The chemical problem here is how to grip an aromatic, largely hydrophobic pocket while also satisfying the charged and polar groups around its rim. The target is an FKBP-type domain of the mouse peptidyl-prolyl cis-trans isomerase FKBP10, and the binder is an antibody Fv.

Target sequence: SDFVRYHYNGTLLDGTAFDNSYSRGGTYDTYIGSGWLIKGMDQGLLGMCPGEKRKIIIPPFLAYGEKGYGTVIPPQASLVFYVLLLDVH

Starting Fv: VH: QVQLVQSGAEVKKPGASVKVSCKASGYNSKIPKMNWMRQAPGQGLEWMGWIKPFRGETTYADKFQGRVTFTLDTSISTAYMELSRLRSDDTAVYYCARKLSESPISTNDLDIWGQGTLVTVSS VL: DVVMTQSPLSLPVTLGQPASISCRSSQSLTSSYGNSYLHWYLQKPGQSPQLLIYLASNRASGVPDRFSGSGSGTDFTLKISRVEAEDVGVYYCMQYLQDPATFGQGTKLEIK

This is the structural model for those sequences.
Amino acid sequence: SDFVRYHYNGTLLDGTAFDNSYSRGGTYDTYIGSGWLIKGMDQGLLGMCPGEKRKIIIPPFLAYGEKGYGTVIPPQASLVFYVLLLDVH
Amino acid sequence: QVQLVQSGAEVKKPGASVKVSCKASGYNSKIPKMNWMRQAPGQGLEWMGWIKPFRGETTYADKFQGRVTFTLDTSISTAYMELSRLRSDDTAVYYCARKLSESPISTNDLDIWGQGTLVTVSS
Amino acid sequence: DVVMTQSPLSLPVTLGQPASISCRSSQSLTSSYGNSYLHWYLQKPGQSPQLLIYLASNRASGVPDRFSGSGSGTDFTLKISRVEAEDVGVYYCMQYLQDPATFGQGTKLEIK
């Protein structure tokens, strides 16, 4: 599993934003490929190079499924992430 | 399941330094970010700052700036907090804490805490 | 720094009865996307804090459904629908919208 640093913007399929790393003034730093992230994100980040931008569309069964998450991710939601990968270690 | 195991209690004299360790163990023991808190006897919780593995990036609460140093040894999944020039009002239980799993939604909650390390500063 | 004010600070409750704890912040904890970065912890006697509620209203894994959180902006409430003996301890709200993270002073829940 690689340690990565990235920025992201997250929306539902209809464009409704639910989170944004830029607005909180910091990168999202995590390990990929080790079960830390929802499966769709773990898969979607694979093979990214530093400096790469990627649009990742995640179906519900690879995200939060029937439960949703918090108050902003409804049940059975597909998620769209716009990712800028800064570093890989 | 991940556990955070901290080093044992310490008794120090004023002016000394203390270094508390916090080892992540169990399945998926890597540390993407470690927070440190303390709790003086009979009092509430106080955030001291955090450390990330990328370039050893740290943030320290203003109150501890210049006296605290966080380090992280990723090869053994262990975080350290060193507090120098100890005073009697540094007597507290020191905690490390982190998020167990990361979500693409940034939540900033801390759901895994170490058991705490009592540091007593007395003459 | 964001100041967190809890009330009450001492909460004696009859076993089986409901309990309610209030937490107020000096600044809004709600992002433009609607998430409130307010979390609730329980510190049982002799233990480290454990997460109960994250983002104001979401129960952490393994937390019984008698615990619920509500609120947004600057006013937040933790409710326990039926207090059990295992619920004894000190409850803290914590904001972590921005550094530094800050905690309320704690609410000590006791069975009377």

All structures and outcomes here are computed rather than measured, so real binding may differ. Numbering runs sequentially along each chain, not by an antibody scheme.

At the start, CDR-H3 reaches into the pocket, while the other heavy-chain loops and the light chain rest on the surrounding surface.

If heavy-chain I31Y and light-chain Y37Q are engineered into this Fv, the target is predicted to find it a far looser partner. Heavy-chain Ile31 only grazes target Tyr31, whereas light-chain Tyr37 lies against target Arg24 and hydrogen-bonds to it. Losing that pairing is a plausible cause, but the mutant cannot be placed reliably, and either edit could be responsible.

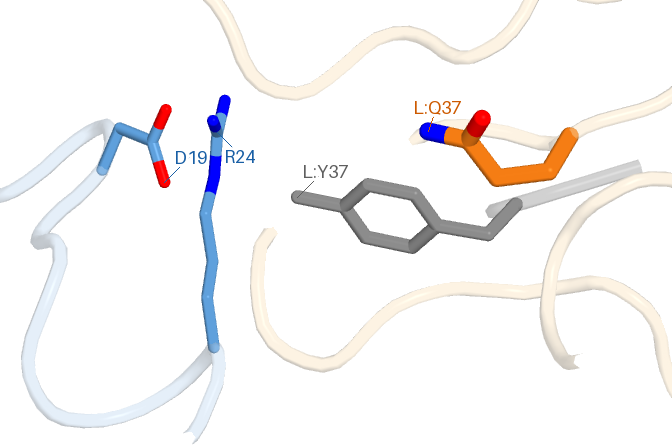
Light-chain Y37Q beside target Asp19 and Arg24, with the old side chain gray, the new one orange and target residues blue. Throughout, dashed lines are the polar contacts of just the one model drawn; only those that persist from model to model count as bonds in the text.

Applied together, heavy-chain K52E and light-chain Y33W and S57G are predicted to be very detrimental. Heavy-chain Lys52 forms a salt bridge with target Asp29, which a glutamate would probably repel. Light-chain Tyr33 covers target Ala17, Phe18 and Asp19 and hydrogen-bonds to Asn20, a fit that tryptophan may disturb. Light-chain Ser57 only brushes target Thr71. With no dependable structure for the mutant, these explanations remain guesses.

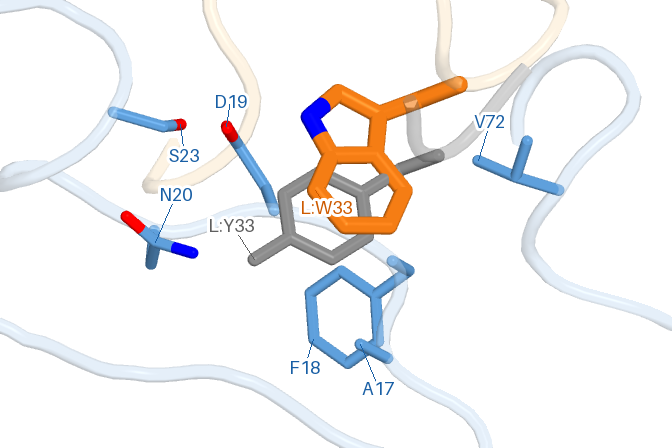
Light-chain Y33W with target Ala17, Phe18, Asp19 and Asn20.

Between the starting design and the light-chain Y37V mutant, the better predicted binder is the starting design. The mutant's placement is uncertain, but valine has neither a ring nor a hydroxyl, so it presumably cannot replace tyrosine against target Arg24.

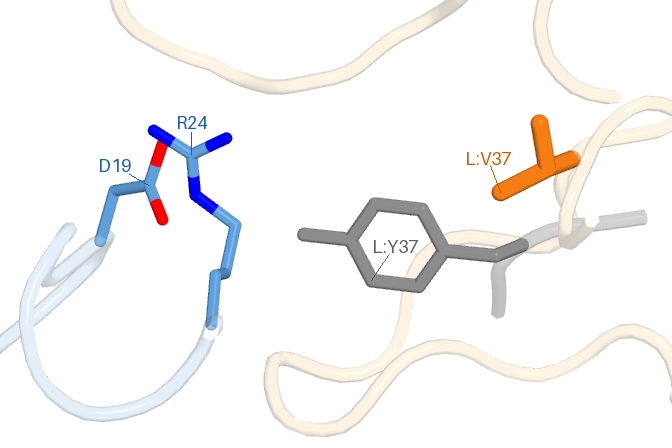
Light-chain Y37V with target Asp19 and Arg24.

With heavy-chain I105N and light-chain Y37W in place, the binder is expected to underperform the starting design. Heavy-chain Ile105 nestles against target Phe18, Tyr69 and Ile73, where a polar amide would probably be costly to bury. Tryptophan keeps an aromatic surface available for target Arg24 but lacks the hydroxyl. No clear binding arrangement emerges to tell these effects apart.

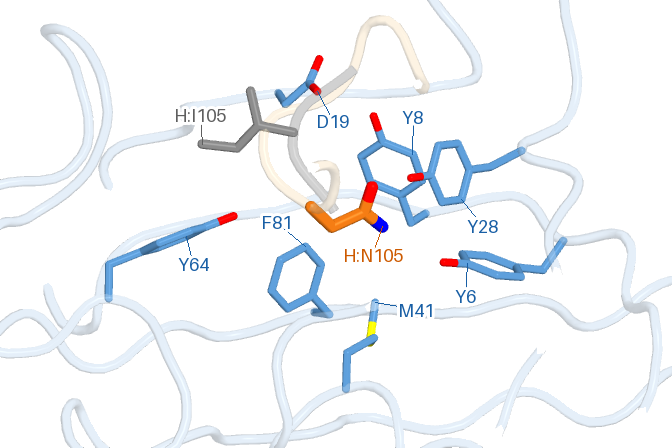
Heavy-chain I105N, laid onto the earlier design's pose, among target residues including Tyr8, Tyr28, Tyr64 and Phe81.

Versus the starting design, the heavy-chain T107L mutant is predicted to bind about equally well. Threonine and leucine both rest on target Tyr69, so the extra hydrophobic bulk seems to add little. The edit is not kept.

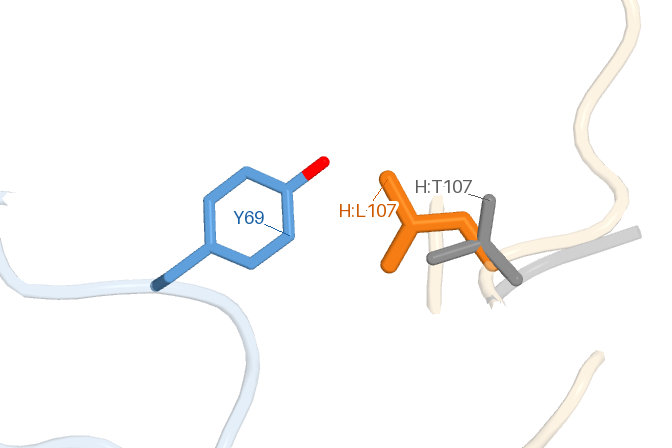
Heavy-chain T107L with target Tyr69.

When heavy-chain P53I and N108D and light-chain Y54L are introduced, predicted binding holds roughly steady. Heavy-chain Ile53 keeps proline's contact with target Phe3 and adds target Tyr31, while heavy-chain Asp108 just reaches target Arg24. However, light-chain Leu54 gives up most of tyrosine's contact with target Tyr69. Gains and losses may cancel, and the starting design stays.

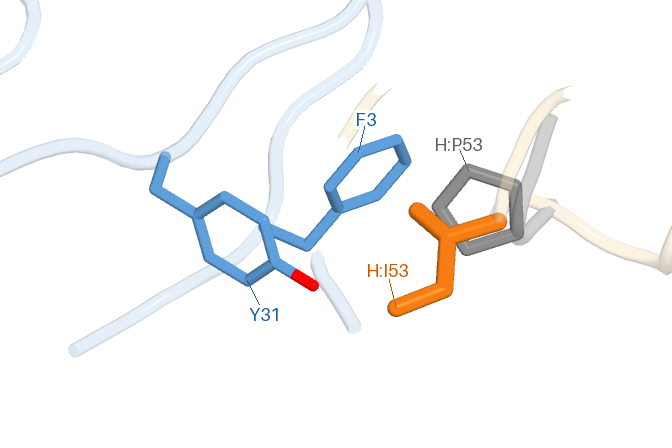
Heavy-chain P53I with target Phe3 and Tyr31.

Engineer in light-chain Y37R, and the target is expected to find the binder a much looser partner. The mutant has no well-defined pose, but the likely trouble is that a positive charge replaces the ring and hydroxyl that engaged target Arg24, itself positive.

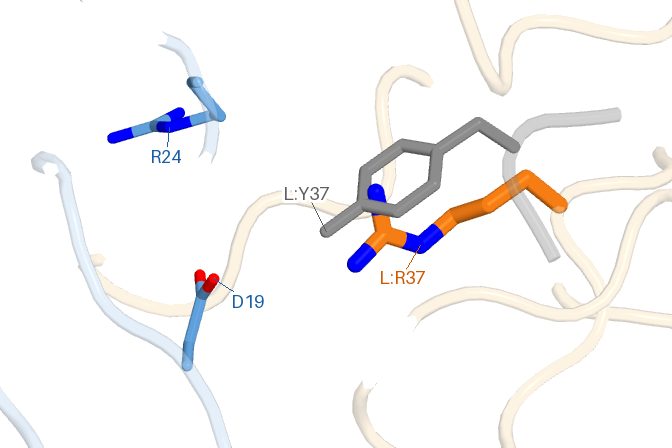
Light-chain Y37R with target Asp19 and Arg24.

Applied to the starting design, heavy-chain E102D and P104A are predicted to be beneficial. Heavy-chain Asp102 keeps the backbone hydrogen bond to target Trp36 but loses glutamate's bond to target Tyr28. Heavy-chain Ala104 sits against target Ile38, Met41 and Phe81 as proline did, with its backbone now bonding to target Tyr64 instead of Tyr8. Heavy-chain Leu100 and Ser101 also settle onto target Trp36. The loop may seat more comfortably, though neither edit can be credited alone. This becomes the best design so far.

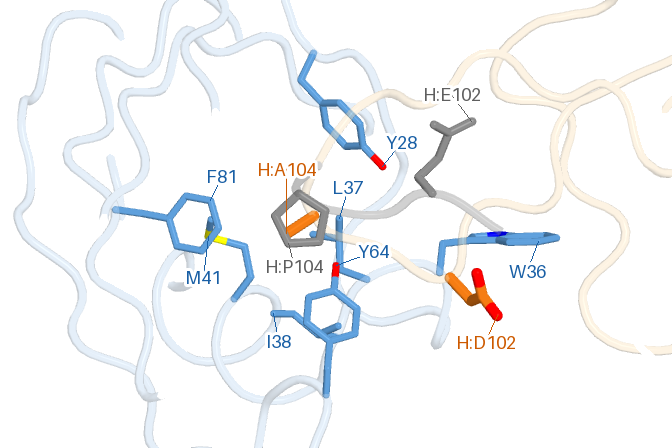
Heavy-chain P104A and E102D with target Tyr28, Trp36, Ile38, Met41, Tyr64 and Phe81.

Of that design and its heavy-chain A104R mutant, the better predicted binder is the one with alanine. Arginine leaves target Ile38, Met41 and Phe81 and lies against target Tyr69 instead. The hydrophobic recess apparently cannot house a long, charged side chain.

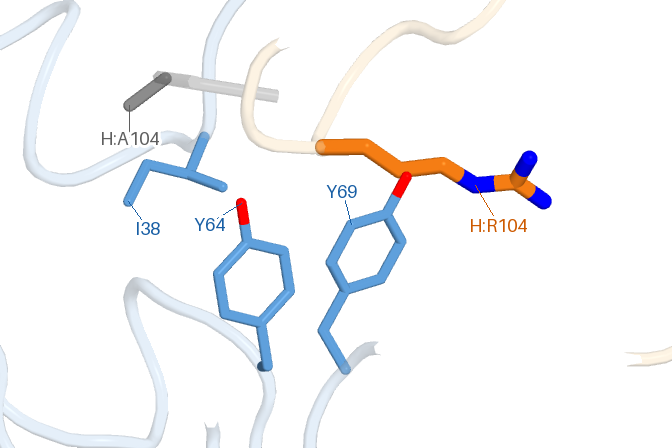
Heavy-chain A104R with target Ile38, Tyr64 and Tyr69, the old binder laid onto the new pose.

With heavy-chain K30R, S103A and I105G, the binder is predicted to fall short of the best design so far. Heavy-chain Arg30 adds a hydrogen bond to the backbone of target Ser1, but heavy-chain Ala103 trades backbone bonds to target Tyr28 and Trp36 for contact with Tyr64. Glycine also removes the isoleucine side chain that lay among target Tyr8, Phe18, Tyr69 and Phe81. That empty space is a likely cost, although it is not tested alone.

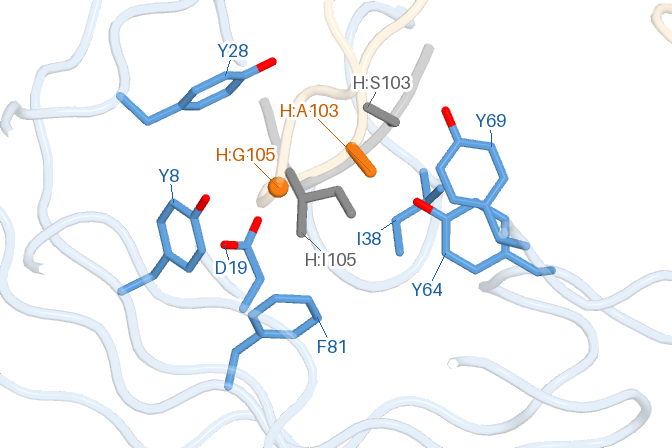
Heavy-chain I105G and S103A with target Tyr8, Tyr28, Tyr64, Tyr69 and Phe81.

Versus the best design so far, the mutant carrying heavy-chain I31V, K52R and P53A is the weaker predicted binder. Heavy-chain Arg52 preserves the salt bridge to target Asp29 but brings its charge near target Arg5. Heavy-chain Ala53 keeps target Phe3 and loses target Tyr31, which heavy-chain residue 31 only skims before and after. Repulsion and thinner packing may both contribute.

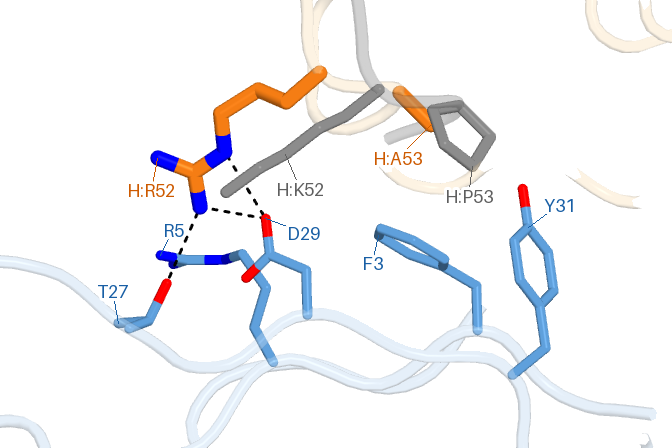
Heavy-chain K52R and P53A with target Phe3, Arg5, Asp29 and Tyr31.

When heavy-chain S101K, D102E and A104S are introduced, predicted binding improves. Heavy-chain Ser104 still fits against target Ile38, Met41 and Phe81, and adds a hydrogen bond to the Ile38 backbone, the kind of partner a buried hydroxyl needs. The restored heavy-chain Glu102 bonds to target Tyr28 again, while heavy-chain Lys101 leaves target Trp36 and finds no lasting contact. The new bonds could explain the gain, but the edits are not separated. All three carry forward.

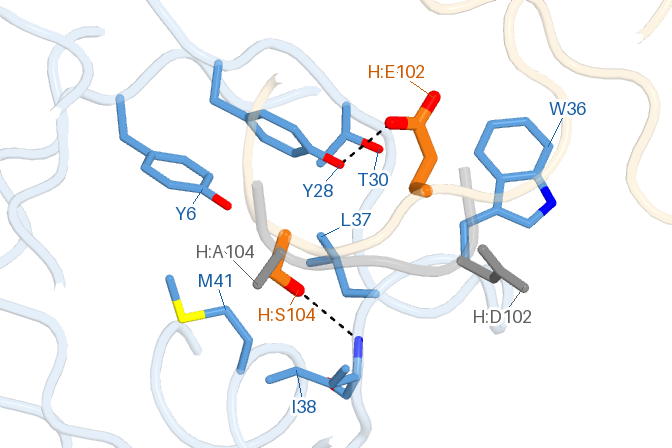
Heavy-chain A104S and D102E with target Tyr28, Trp36, Ile38 and Met41.

If heavy-chain E102L and I105R and light-chain N35S are built in, the target is predicted to find this a far looser partner. Leucine cannot make glutamate's hydrogen bond to target Tyr28, and arginine puts a charge where isoleucine filled the aromatic pocket. Serine may also be too short to replace light-chain Asn35 against target Thr71 and Val72. The mutant's geometry is too uncertain to assign blame.

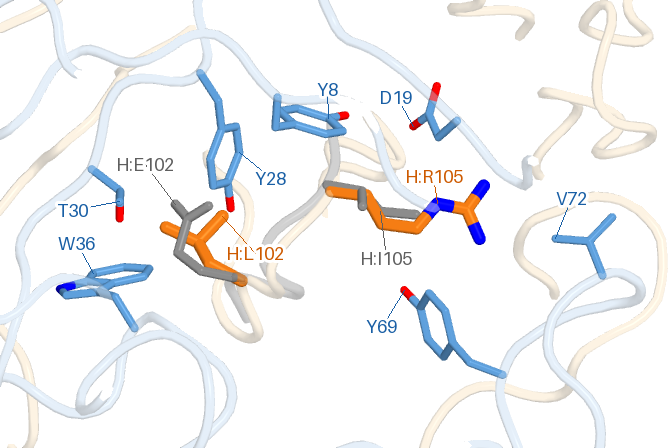
Heavy-chain I105R and E102L with target Tyr8, Asp19, Tyr28, Trp36 and Tyr69.

Applied to the best design so far, heavy-chain S103I is predicted to be beneficial. The backbone bonds to target Tyr28 and Tyr64 survive, and isoleucine lies against target Tyr69, giving up serine's hydrogen bond to it. No new partner appears, so the contacts alone do not explain the gain, though covering that ring with a nonpolar side chain may help. The edit is kept.

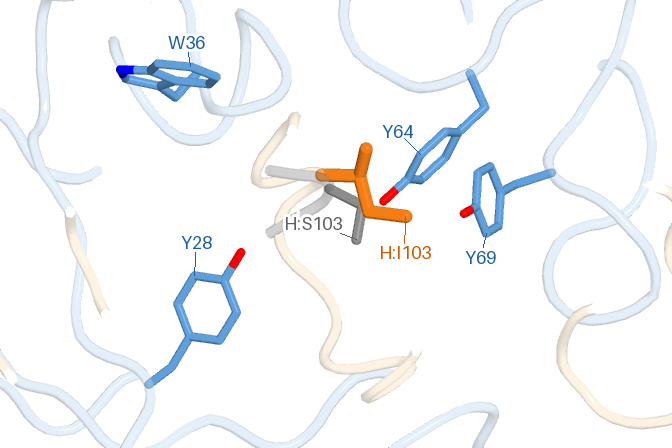
Heavy-chain S103I with target Tyr28, Trp36, Tyr64 and Tyr69.

Between that design and its light-chain S57M mutant, neither is predicted to bind appreciably better. Methionine makes fuller contact with target Thr71 than serine does, but this loop contact seems to be worth little. Serine stays.

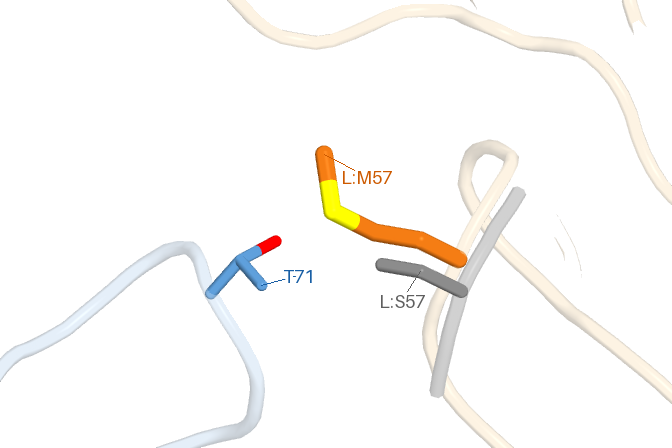
Light-chain S57M with target Thr71.

With light-chain Y37K in place, the binder is expected to fall far behind the best design so far. Lysine loses tyrosine's packing and hydrogen bond with target Arg24 and finds no stable replacement. In the pocket, heavy-chain Ser104 also loses its bond to target Ile38. As with arginine at this position, charge repulsion probably compounds the loss of the ring.

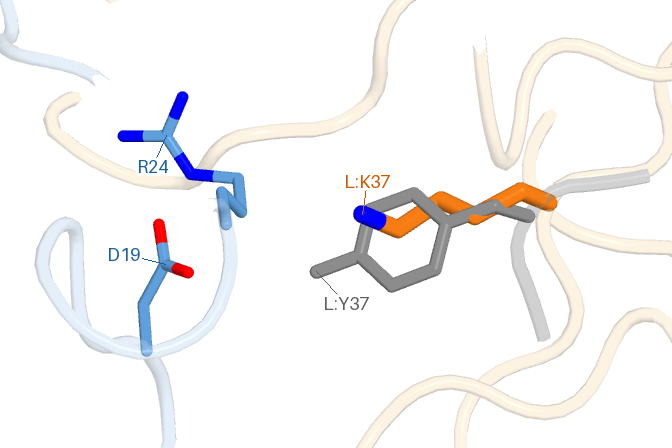
Light-chain Y37K with target Asp19 and Arg24.

Versus the best design so far, the mutant with heavy-chain P53I, L100W and I105V is predicted to be much weaker. Heavy-chain Ile53 again adds target Tyr31, and heavy-chain Trp100, like leucine, hardly reaches target Trp36. Heavy-chain Val105 keeps target Phe18 and Tyr69 and gains Tyr64, but loses Asp19, Val72 and Phe81. The bond from heavy-chain Ser104 to target Ile38 also disappears. Poorer seating of CDR-H3 is plausible, but no single edit can be blamed.

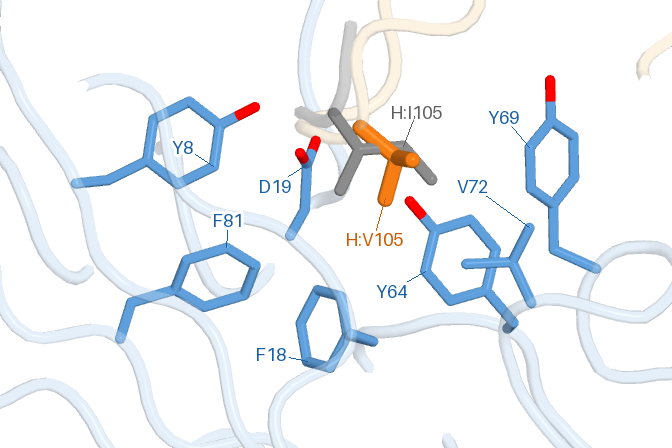
Heavy-chain I105V with target Phe18, Asp19, Tyr64, Tyr69, Val72 and Phe81.

The best design overall carries heavy-chain S101K, S103I and P104S relative to the start, with Glu102 restored and the light chain unchanged. It is predicted to bind far better than the starting Fv, and its interface is modelled with confidence.

Final Fv: VH: QVQLVQSGAEVKKPGASVKVSCKASGYNSKIPKMNWMRQAPGQGLEWMGWIKPFRGETTYADKFQGRVTFTLDTSISTAYMELSRLRSDDTAVYYCARKLKEISISTNDLDIWGQGTLVTVSS VL: DVVMTQSPLSLPVTLGQPASISCRSSQSLTSSYGNSYLHWYLQKPGQSPQLLIYLASNRASGVPDRFSGSGSGTDFTLKISRVEAEDVGVYYCMQYLQDPATFGQGTKLEIK

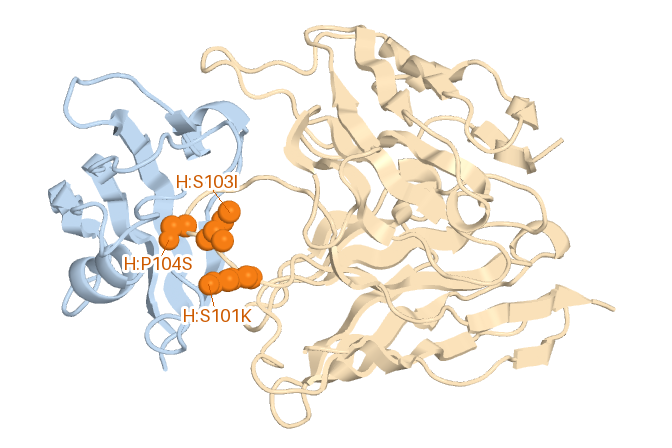
The final complex, with the target pale blue, the binder pale orange and the side chains that differ from the start shown as orange spheres.

The predictions favor a CDR-H3 that fits the pocket closely. On the heavy chain, that means a hydrophobic isoleucine at 103 against target Tyr69, and a small residue at 104, where serine can also bond to the backbone of target Ile38. Heavy-chain 102 is acidic in every improved design, with glutamate reaching target Tyr28. Heavy-chain Ile105 looks worth keeping among the aromatic rings: every mutant replacing it fares worse, though always alongside other edits.

Around the rim, the predictions most clearly favor light-chain Tyr37 against target Arg24. They also support keeping heavy-chain Lys52 opposite target Asp29 and light-chain Tyr33 over target Phe18, on the weaker evidence of combined edits. Extra bulk at heavy-chain 107 or light-chain 57 brings no clear predicted gain. The changes they most directly disfavor are a positive charge or a small aliphatic residue at light-chain 37, and a long, charged side chain at heavy-chain 104.